Side-chain edits in a minibinder against a VRR-NUC domain-containing protein

Sequence of the target, a VRR-NUC domain-containing protein: MDKQELIDRLNGNYPEYTQKPQHKKVQREGQLQIACVRWFRLQYPAFSTLLFHPKNEADGATSGKKLAINAASGVVPGVPDLILALPSMKDGKTGIIYENPEVYFGLGIELKYGKTNNQSANQKRFQGYWQSAGYKYALCRSLEDFIEVVKAYMQAAEANAFEKVRSYHLINDDTEHNKQVLNKIIKNKK

Sequence of the starting minibinder: GIEERLFLNVIYQYEDENGESKPREVDLEVDDEKEAEELRGRVEEVLKGYRVDIQVVLDDVEVDDN

The predicted pose of the binder on its target:
Amino acid sequence: MDKQELIDRLNGNYPEYTQKPQHKKVQREGQLQIACVRWFRLQYPAFSTLLFHPKNEADGATSGKKLAINAASGVVPGVPDLILALPSMKDGKTGIIYENPEVYFGLGIELKYGKTNNQSANQKRFQGYWQSAGYKYALCRSLEDFIEVVKAYMQAAEANAFEKVRSYHLINDDTEHNKQVLNKIIKNKK
Amino acid sequence: GIEERLFLNVIYQYEDENGESKPREVDLEVDDEKEAEELRGRVEEVLKGYRVDIQVVLDDVEVDDN
């Protein structure tokens, strides 16, 4: 691949002639999850530890003993693929006017690759409990879906880092690291 | 059929015409790890100054049978 073709491909342009044919990847849910996590860490490095995959081994257990241990240790059917453990707030522009905008305590994201993959009964049930507890839930079918949902969520979360985010580290820790994290949050508001 | 191919997978942030930071993901197929490392160096130079994540991955592709 020559230099100009490399620049074009990195810019999202595809030259009329490529020097080397490229095969298209078979897309799978695991690849989608990895891409989403990599994008989040690149976009929001200060918050990278707050997006995590809760381990849900109930589906893949290989023995009755492992199943029982998983259930006893807190594995819950239908937990989303990714949890963002950062509060945000709801925009009051939904046709319902709030004097104090509603707060989301966190975001749960279920990933489904393909138009025909739907939530399981356990996932739908978990979504109901999650939302009733004051959390946001989203179903994402692509990296683009994930980006749209997370950018919208983080806009409110970042915008309120000093006002709406109850952060014990501001009370208990004023290290240079914490100051740098907070400054990045403020800069990203713009 | 389905075959495995080696890619240099690049995720980076670029600024669009409105000044908004946008992500881009690019897959660059390579024959082997030697080509991957050479291409990584070229990508790092082209994207110098960007926030970029570059990974060498082995992923499935669909290949036409003859």

All structures and effects on binding described here were predicted by computation, and none was measured in a laboratory.

1. The starting design was the first reference, and it received Q13A, D27G and V43A. Binder Gln13 (strand 1) had hydrogen-bonded to target Gln43, Asp27 (strand 2) had formed a salt bridge with target Lys25, and Val43 (helix) had rested on target Leu10. The predicted effect on binding, judged against the reference, was a reduction. The variant could not be placed reliably on the target, perhaps because shortening these side chains removed polar and hydrophobic contacts together.

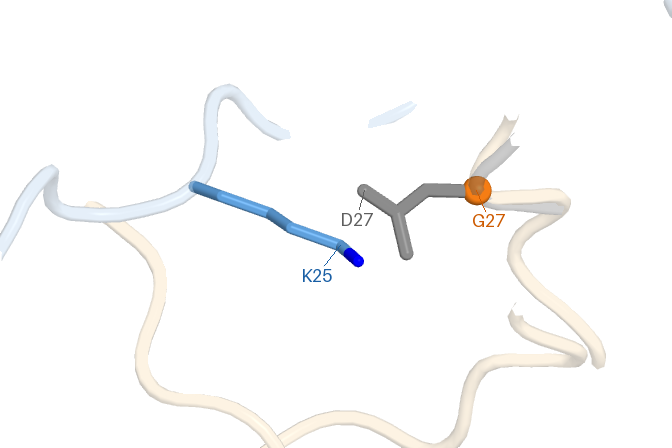
D27G beside target Lys25, with the old side chain in gray, the new residue in orange and the target in blue. Here and below, any dashes link polar atoms that lie close in one sampled model; the text follows the consensus of the predictions, so the two can differ.

2. The next trial combined R5H, R51L and E62W. Binder Arg5 and Glu62 had only grazed the target loop around His23, while Arg51, in a binder loop, had lain against target Leu42 and hydrogen-bonded to its backbone. For this variant, the predicted affinity declined. No dependable complex emerged. Leucine cannot donate arginine's side-chain hydrogen bond, which offered one possible reason.

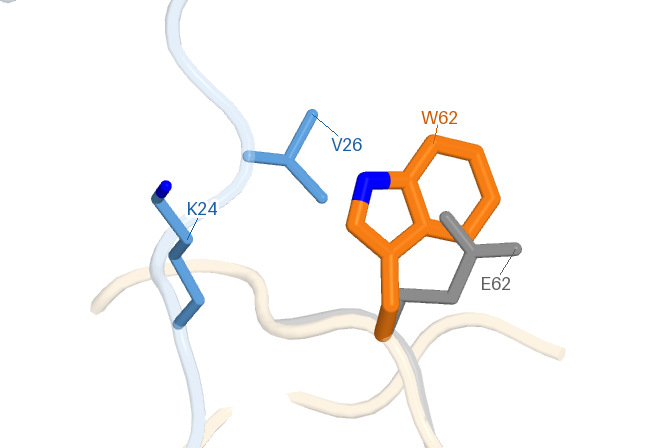
E62W, superimposed on the reference pose, with target Lys24 and Val26.

3. E25F, E29R, V43L and V57M were applied together. Binder Glu29 (strand 2) had hydrogen-bonded to target Gln22 and His23, Val43 had touched target Leu10, and Glu25 and Val57 had made only marginal contact. With these edits, predicted binding was roughly maintained, and the reference was kept. Binder Phe25 met target Leu143 and Leu43 added target Leu6, while Met57 stayed peripheral. Binder Arg29 left target His23 for Lys20 and Tyr17, so hydrophobic gains may have offset lost hydrogen bonds.

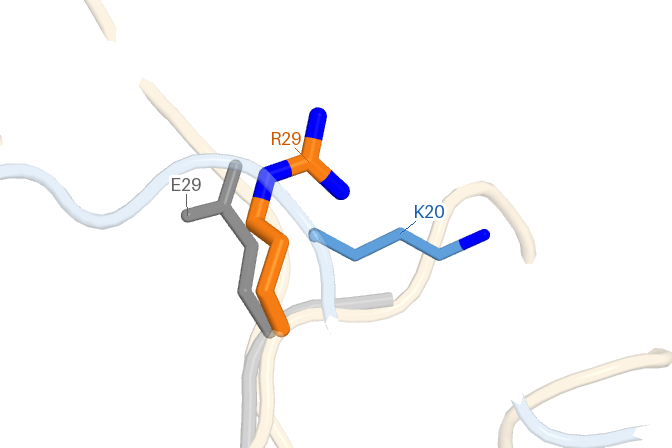
E29R beside target Lys20, with the earlier binder superimposed on the new pose.

4. Among R5Q, V43S and D59E, the first altered a peripheral residue and the second the partner of target Leu10. Binder Asp59 (strand 3) had formed a salt bridge with target Lys25 and a hydrogen bond with target Gln31. As a variant of the reference, this design was predicted to be a weaker binder. Its placement was uncertain. Serine probably suited a leucine neighbour poorly, and glutamate, although still acidic, may have been too long.

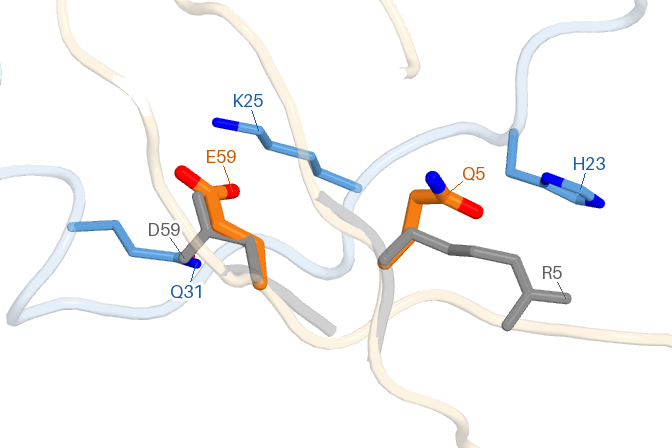
D59E and R5Q, superimposed on the reference pose, with target His23, Lys25 and Gln31.

5. This trial introduced I11M, E15T and E25I. Binder Ile11 (strand 1) had leaned on target Arg38, Glu15 had lacked a stable partner, and Glu25 had brushed target Ala35 and Leu143. The binder bearing these edits outperformed the reference in the predictions and replaced it. Binder Met11 reached across target Ala35, Arg38, Trp39 and Leu42, whereas Thr15 and Ile25 made little or no contact. The long, flexible methionine plausibly fitted this helical face better than branched isoleucine, although it was not tested alone.

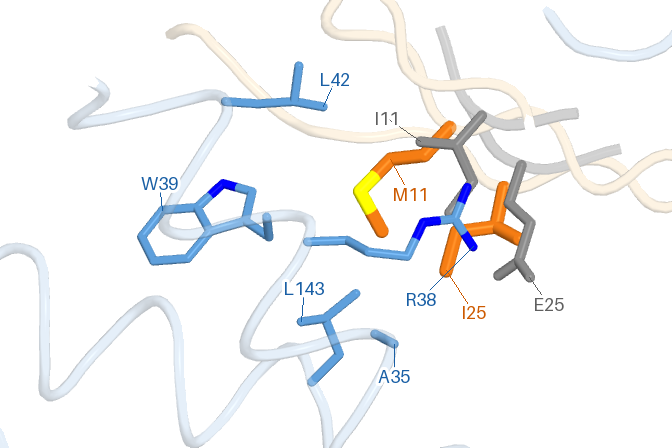
I11M and E25I with target Ala35, Arg38, Trp39, Leu42 and Leu143.

6. Two reversions, M11I and I25E, were joined by Y12F and D27E. Binder Met11 had covered the target helix and Ile25 had skimmed target Leu143. Binder Tyr12 had hydrogen-bonded to the backbone of target Met1, and Asp27 had paired with target Lys25. The computed effect on binding, judged against the reference, was a large reduction. No reliable bound arrangement was found. Loss of the methionine packing may have been compounded by removing the tyrosine hydroxyl or lengthening the acid.

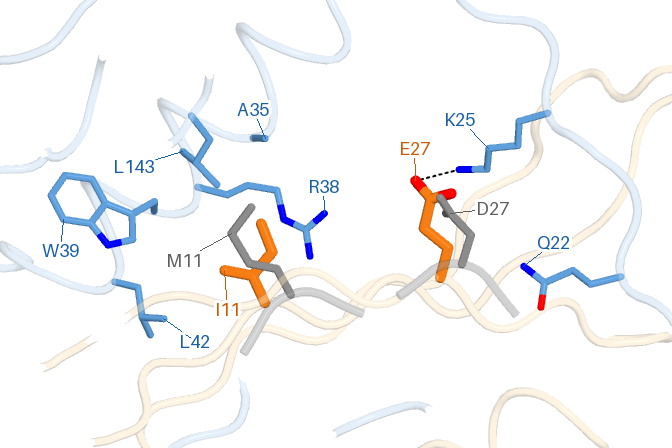
M11I and D27E with target residues including Lys25, Arg38, Trp39 and Leu42.

7. The edits were Q13Y, R24M and D59Y. Binder Gln13 had touched target Leu42, Arg24 (strand 2) had engaged target Met1 and Asp2, and Asp59 had paired with target Lys25. For this variant, the modelled affinity declined. Binder Tyr13 gained hydrogen bonds to target Trp39 and Gln43, but Met24 lost the bond to target Met1, and Tyr59 lay on target Lys25 and Gln31 without a salt bridge. The polar losses apparently outweighed the gains.

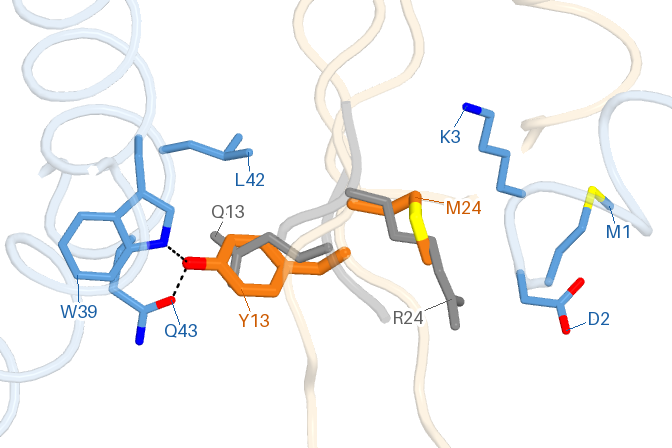
Q13Y and R24M with target residues including Met1, Asp2, Trp39, Leu42 and Gln43.

8. R24F, E29S and V43Y changed binder residues that had contacted, respectively, the target's N-terminus, its Gln22 and His23, and its Leu10. With these edits applied, binding was predicted to be greatly reduced. The binder had no well-defined position. Serine may have been too short to reach target His23, and tyrosine too bulky beside target Leu10.

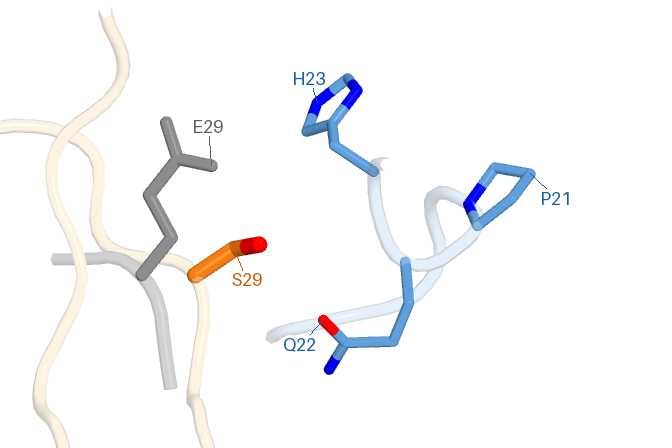
E29S with target Pro21, Gln22 and His23.

9. D27Y, R51F and V61S followed. Binder Asp27 had paired with target Lys25, Arg51 had bonded to the backbone of target Leu42, and Val61 (strand 3) had sat against target His23 and Lys24. As a variant of the reference, this design was expected to be a far weaker binder. Its contacts could not be assigned with confidence. The aromatic rings probably failed to substitute for the charged groups, and serine offered less nonpolar surface than valine.

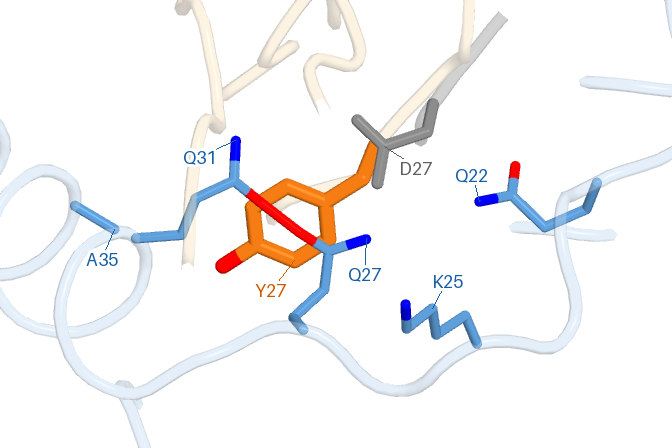
D27Y with target residues including Gln22, Lys25 and Gln31.

10. This trial comprised R24K, Y50F and D60L. Binder Arg24 and Tyr50 had both contacted target Met1, while Asp60 (strand 3) had paired backbones with target Val26 and formed a salt bridge with target Arg28. The binder bearing these edits underperformed the reference in predicted binding. Binder Leu60 kept the backbone bond but met target Arg28 without a complementary charge, and Lys24 and Phe50 lost hold of target Met1. Either loss could have contributed.

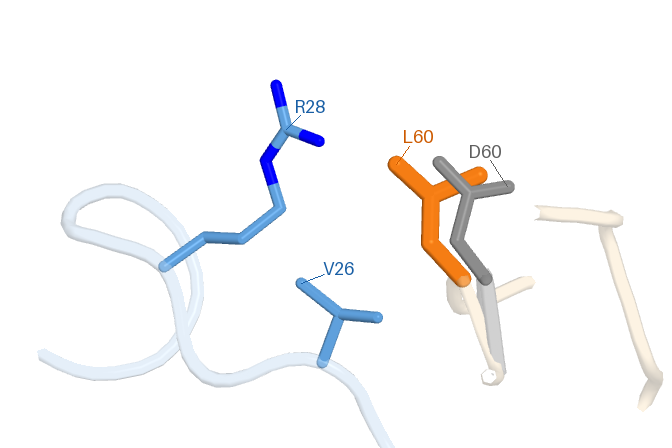
D60L with target Val26 and Arg28.

11. V43L was combined with Q55W and E62L, both in strand 3. Binder Val43 had touched target Leu10, Gln55 had lain along target Arg38, and Glu62 had shared a backbone hydrogen bond with target Lys24. The predicted effect on binding was an improvement, and the variant became the reference. Each position kept its contact, while binder Leu43 added target Leu6, Trp55 added target Ile34, and Leu62 added target Val26. Greater hydrophobic burial seemed to outweigh the loss of hydrogen bonds from binder Asn9 and Asp53 to target Arg38.

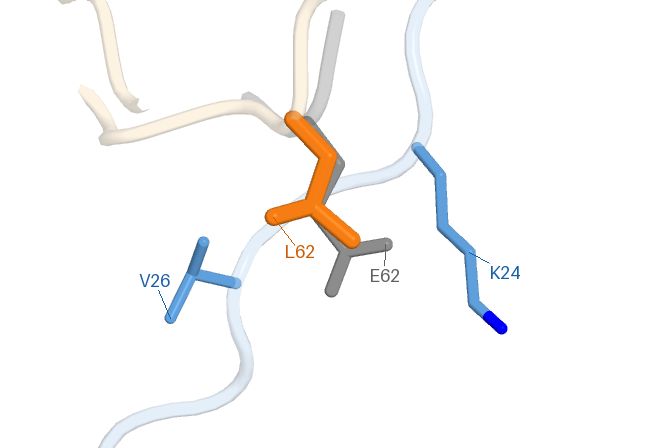
E62L with target Lys24 and Val26.

12. Q13L and L28F were tested with the reversions L43V and W55Q. Binder Gln13 had contacted target Leu42 and Gln43, Leu28 (strand 2) had scarcely reached the target, and Leu43 and Trp55 had made the contacts just described. For this variant, the predicted affinity improved, making it the new reference. The binder shifted, with Phe28 settling among target Met1, Leu6, Arg9 and Leu10, and Leu13 resting on target Leu42 and Gln43. Binder Tyr12 moved from target Met1 to Leu10, and binder Asn9 regained its bond to target Arg38. The reverted positions gave up their added contacts. Aromatic packing on the target's first helix may have driven the gain, but no edit was isolated.

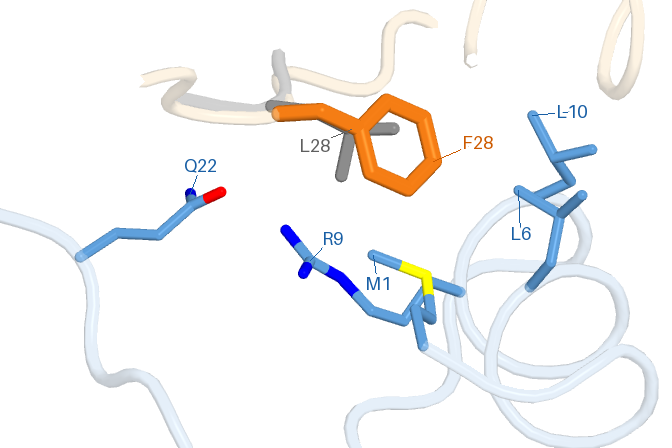
L28F with target Met1, Leu6, Arg9, Leu10 and Gln22, the earlier binder superimposed on the new pose.

13. The next edits were V10Y, M11V, Y12N and I25V. Binder Met11 had spanned the target helix from Ala35 to Leu42, Tyr12 had engaged target Leu10, and Val10 and Ile25 had been peripheral. With these edits applied, computed binding was sharply reduced. The pose moved again. Binder Tyr10 reached target Leu6, but Val11 retained only target Leu42, and Asn12 lost target Leu10. The smaller residues at binder positions 11 and 12 were probably unable to cover the two target helices.

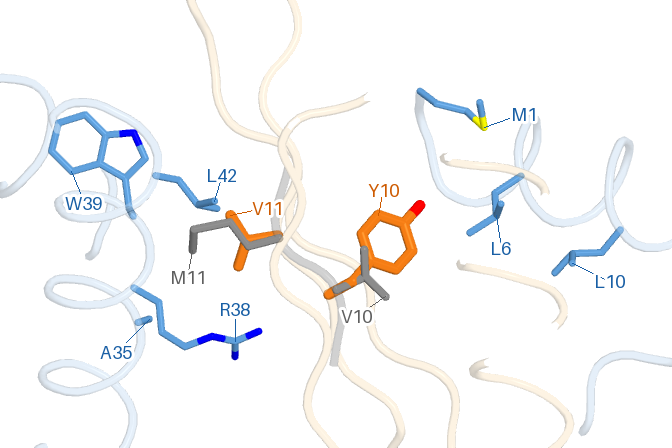
M11V and V10Y with target residues including Leu6, Leu10, Arg38, Trp39 and Leu42.

14. Y12W, R24Q and R42L were made together. Binder Tyr12 had contacted target Leu10, and Arg24 had touched target Asn11. Binder Arg42 (helix) had rested on target Leu6 and bonded to the backbone of target Met1. This variant was predicted to bind about as well as the reference, which was retained. Binder Trp12 preserved both the packing and the hydrogen bond to the backbone of target Leu10, suggesting that another aromatic donor could serve. Binder Gln24 and Leu42 made only faint contact, so neither arginine appeared essential in this setting.

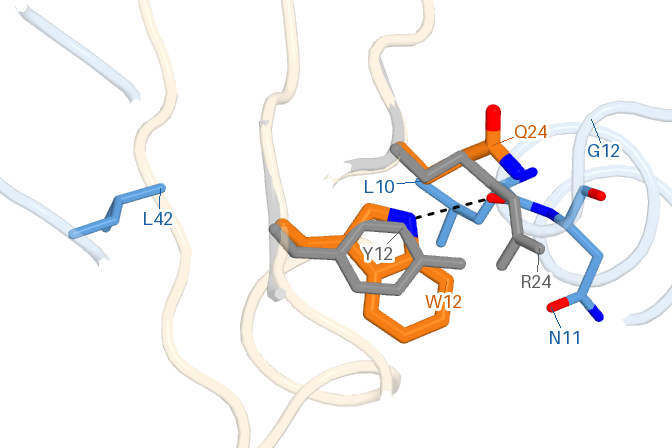
Y12W and R24Q with target Leu10, Asn11, Gly12 and Leu42.

15. This trial applied N9E, L13V, S21Y and R42T. Binder Asn9 had bonded to target Arg38, Leu13 had covered target Leu42 and Gln43, Ser21 had bonded to target Gln43 and Lys151, and Arg42 had engaged target Met1 and Leu6. The binder bearing these edits fell far below the reference in predicted binding. Binder Glu9 formed salt bridges with target Lys25 and Arg38, but Val13 and Tyr21 both lost target Gln43, and Thr42 lost target Met1. Since binder Arg42 had been replaceable in the preceding trial, disengagement from target Gln43 was a likelier cause, though the contacts did not fully explain so large a decline.

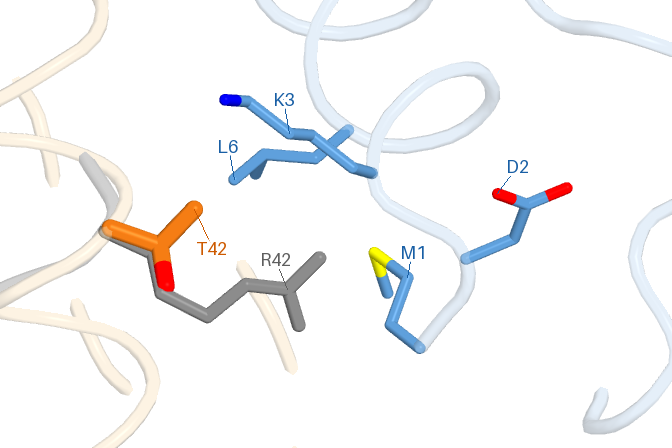
R42T with target Met1, Asp2, Lys3 and Leu6.

The best design overall came from trial 12. It carried I11M, Q13L, E15T, E25I, L28F and E62L, and its predicted binding was far better than that of the starting design.

Its sequence: GIEERLFLNVMYLYTDENGESKPRIVDFEVDDEKEAEELRGRVEEVLKGYRVDIQVVLDDVLVDDN

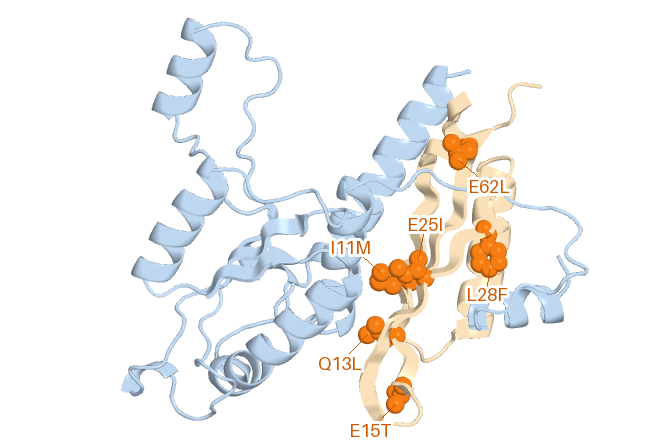
The whole final complex, with the target in pale blue, the binder in pale orange and side chains that differ from the start as orange spheres.

The predictions favored hydrophobic coverage of the target's helices, although every assignment was inferred from combined edits. The preferred binder had a long, flexible methionine at position 11 against target Ala35, Arg38, Trp39 and Leu42, and a leucine at 13 against target Leu42 and Gln43. Around target Leu6 and Leu10, it had phenylalanine at 28, an aromatic hydrogen-bond donor at 12, and valine or leucine at 43.

Along the target's basic loop, the predictions favored acids beside aliphatic residues: binder Asp27 and Asp59 for target Lys25, Asp60 for target Arg28, and Glu29 for target His23, with binder Val61 and Leu62 lying against the same loop. They also favored keeping binder Ser21 and Arg51 as hydrogen-bond partners around target Gln43. The changes to avoid were those seen in variants predicted to bind less well: replacing these aspartates, even with glutamate, putting small side chains at binder positions 11 to 13, making position 51 nonpolar, and placing alanine, serine or tyrosine at position 43.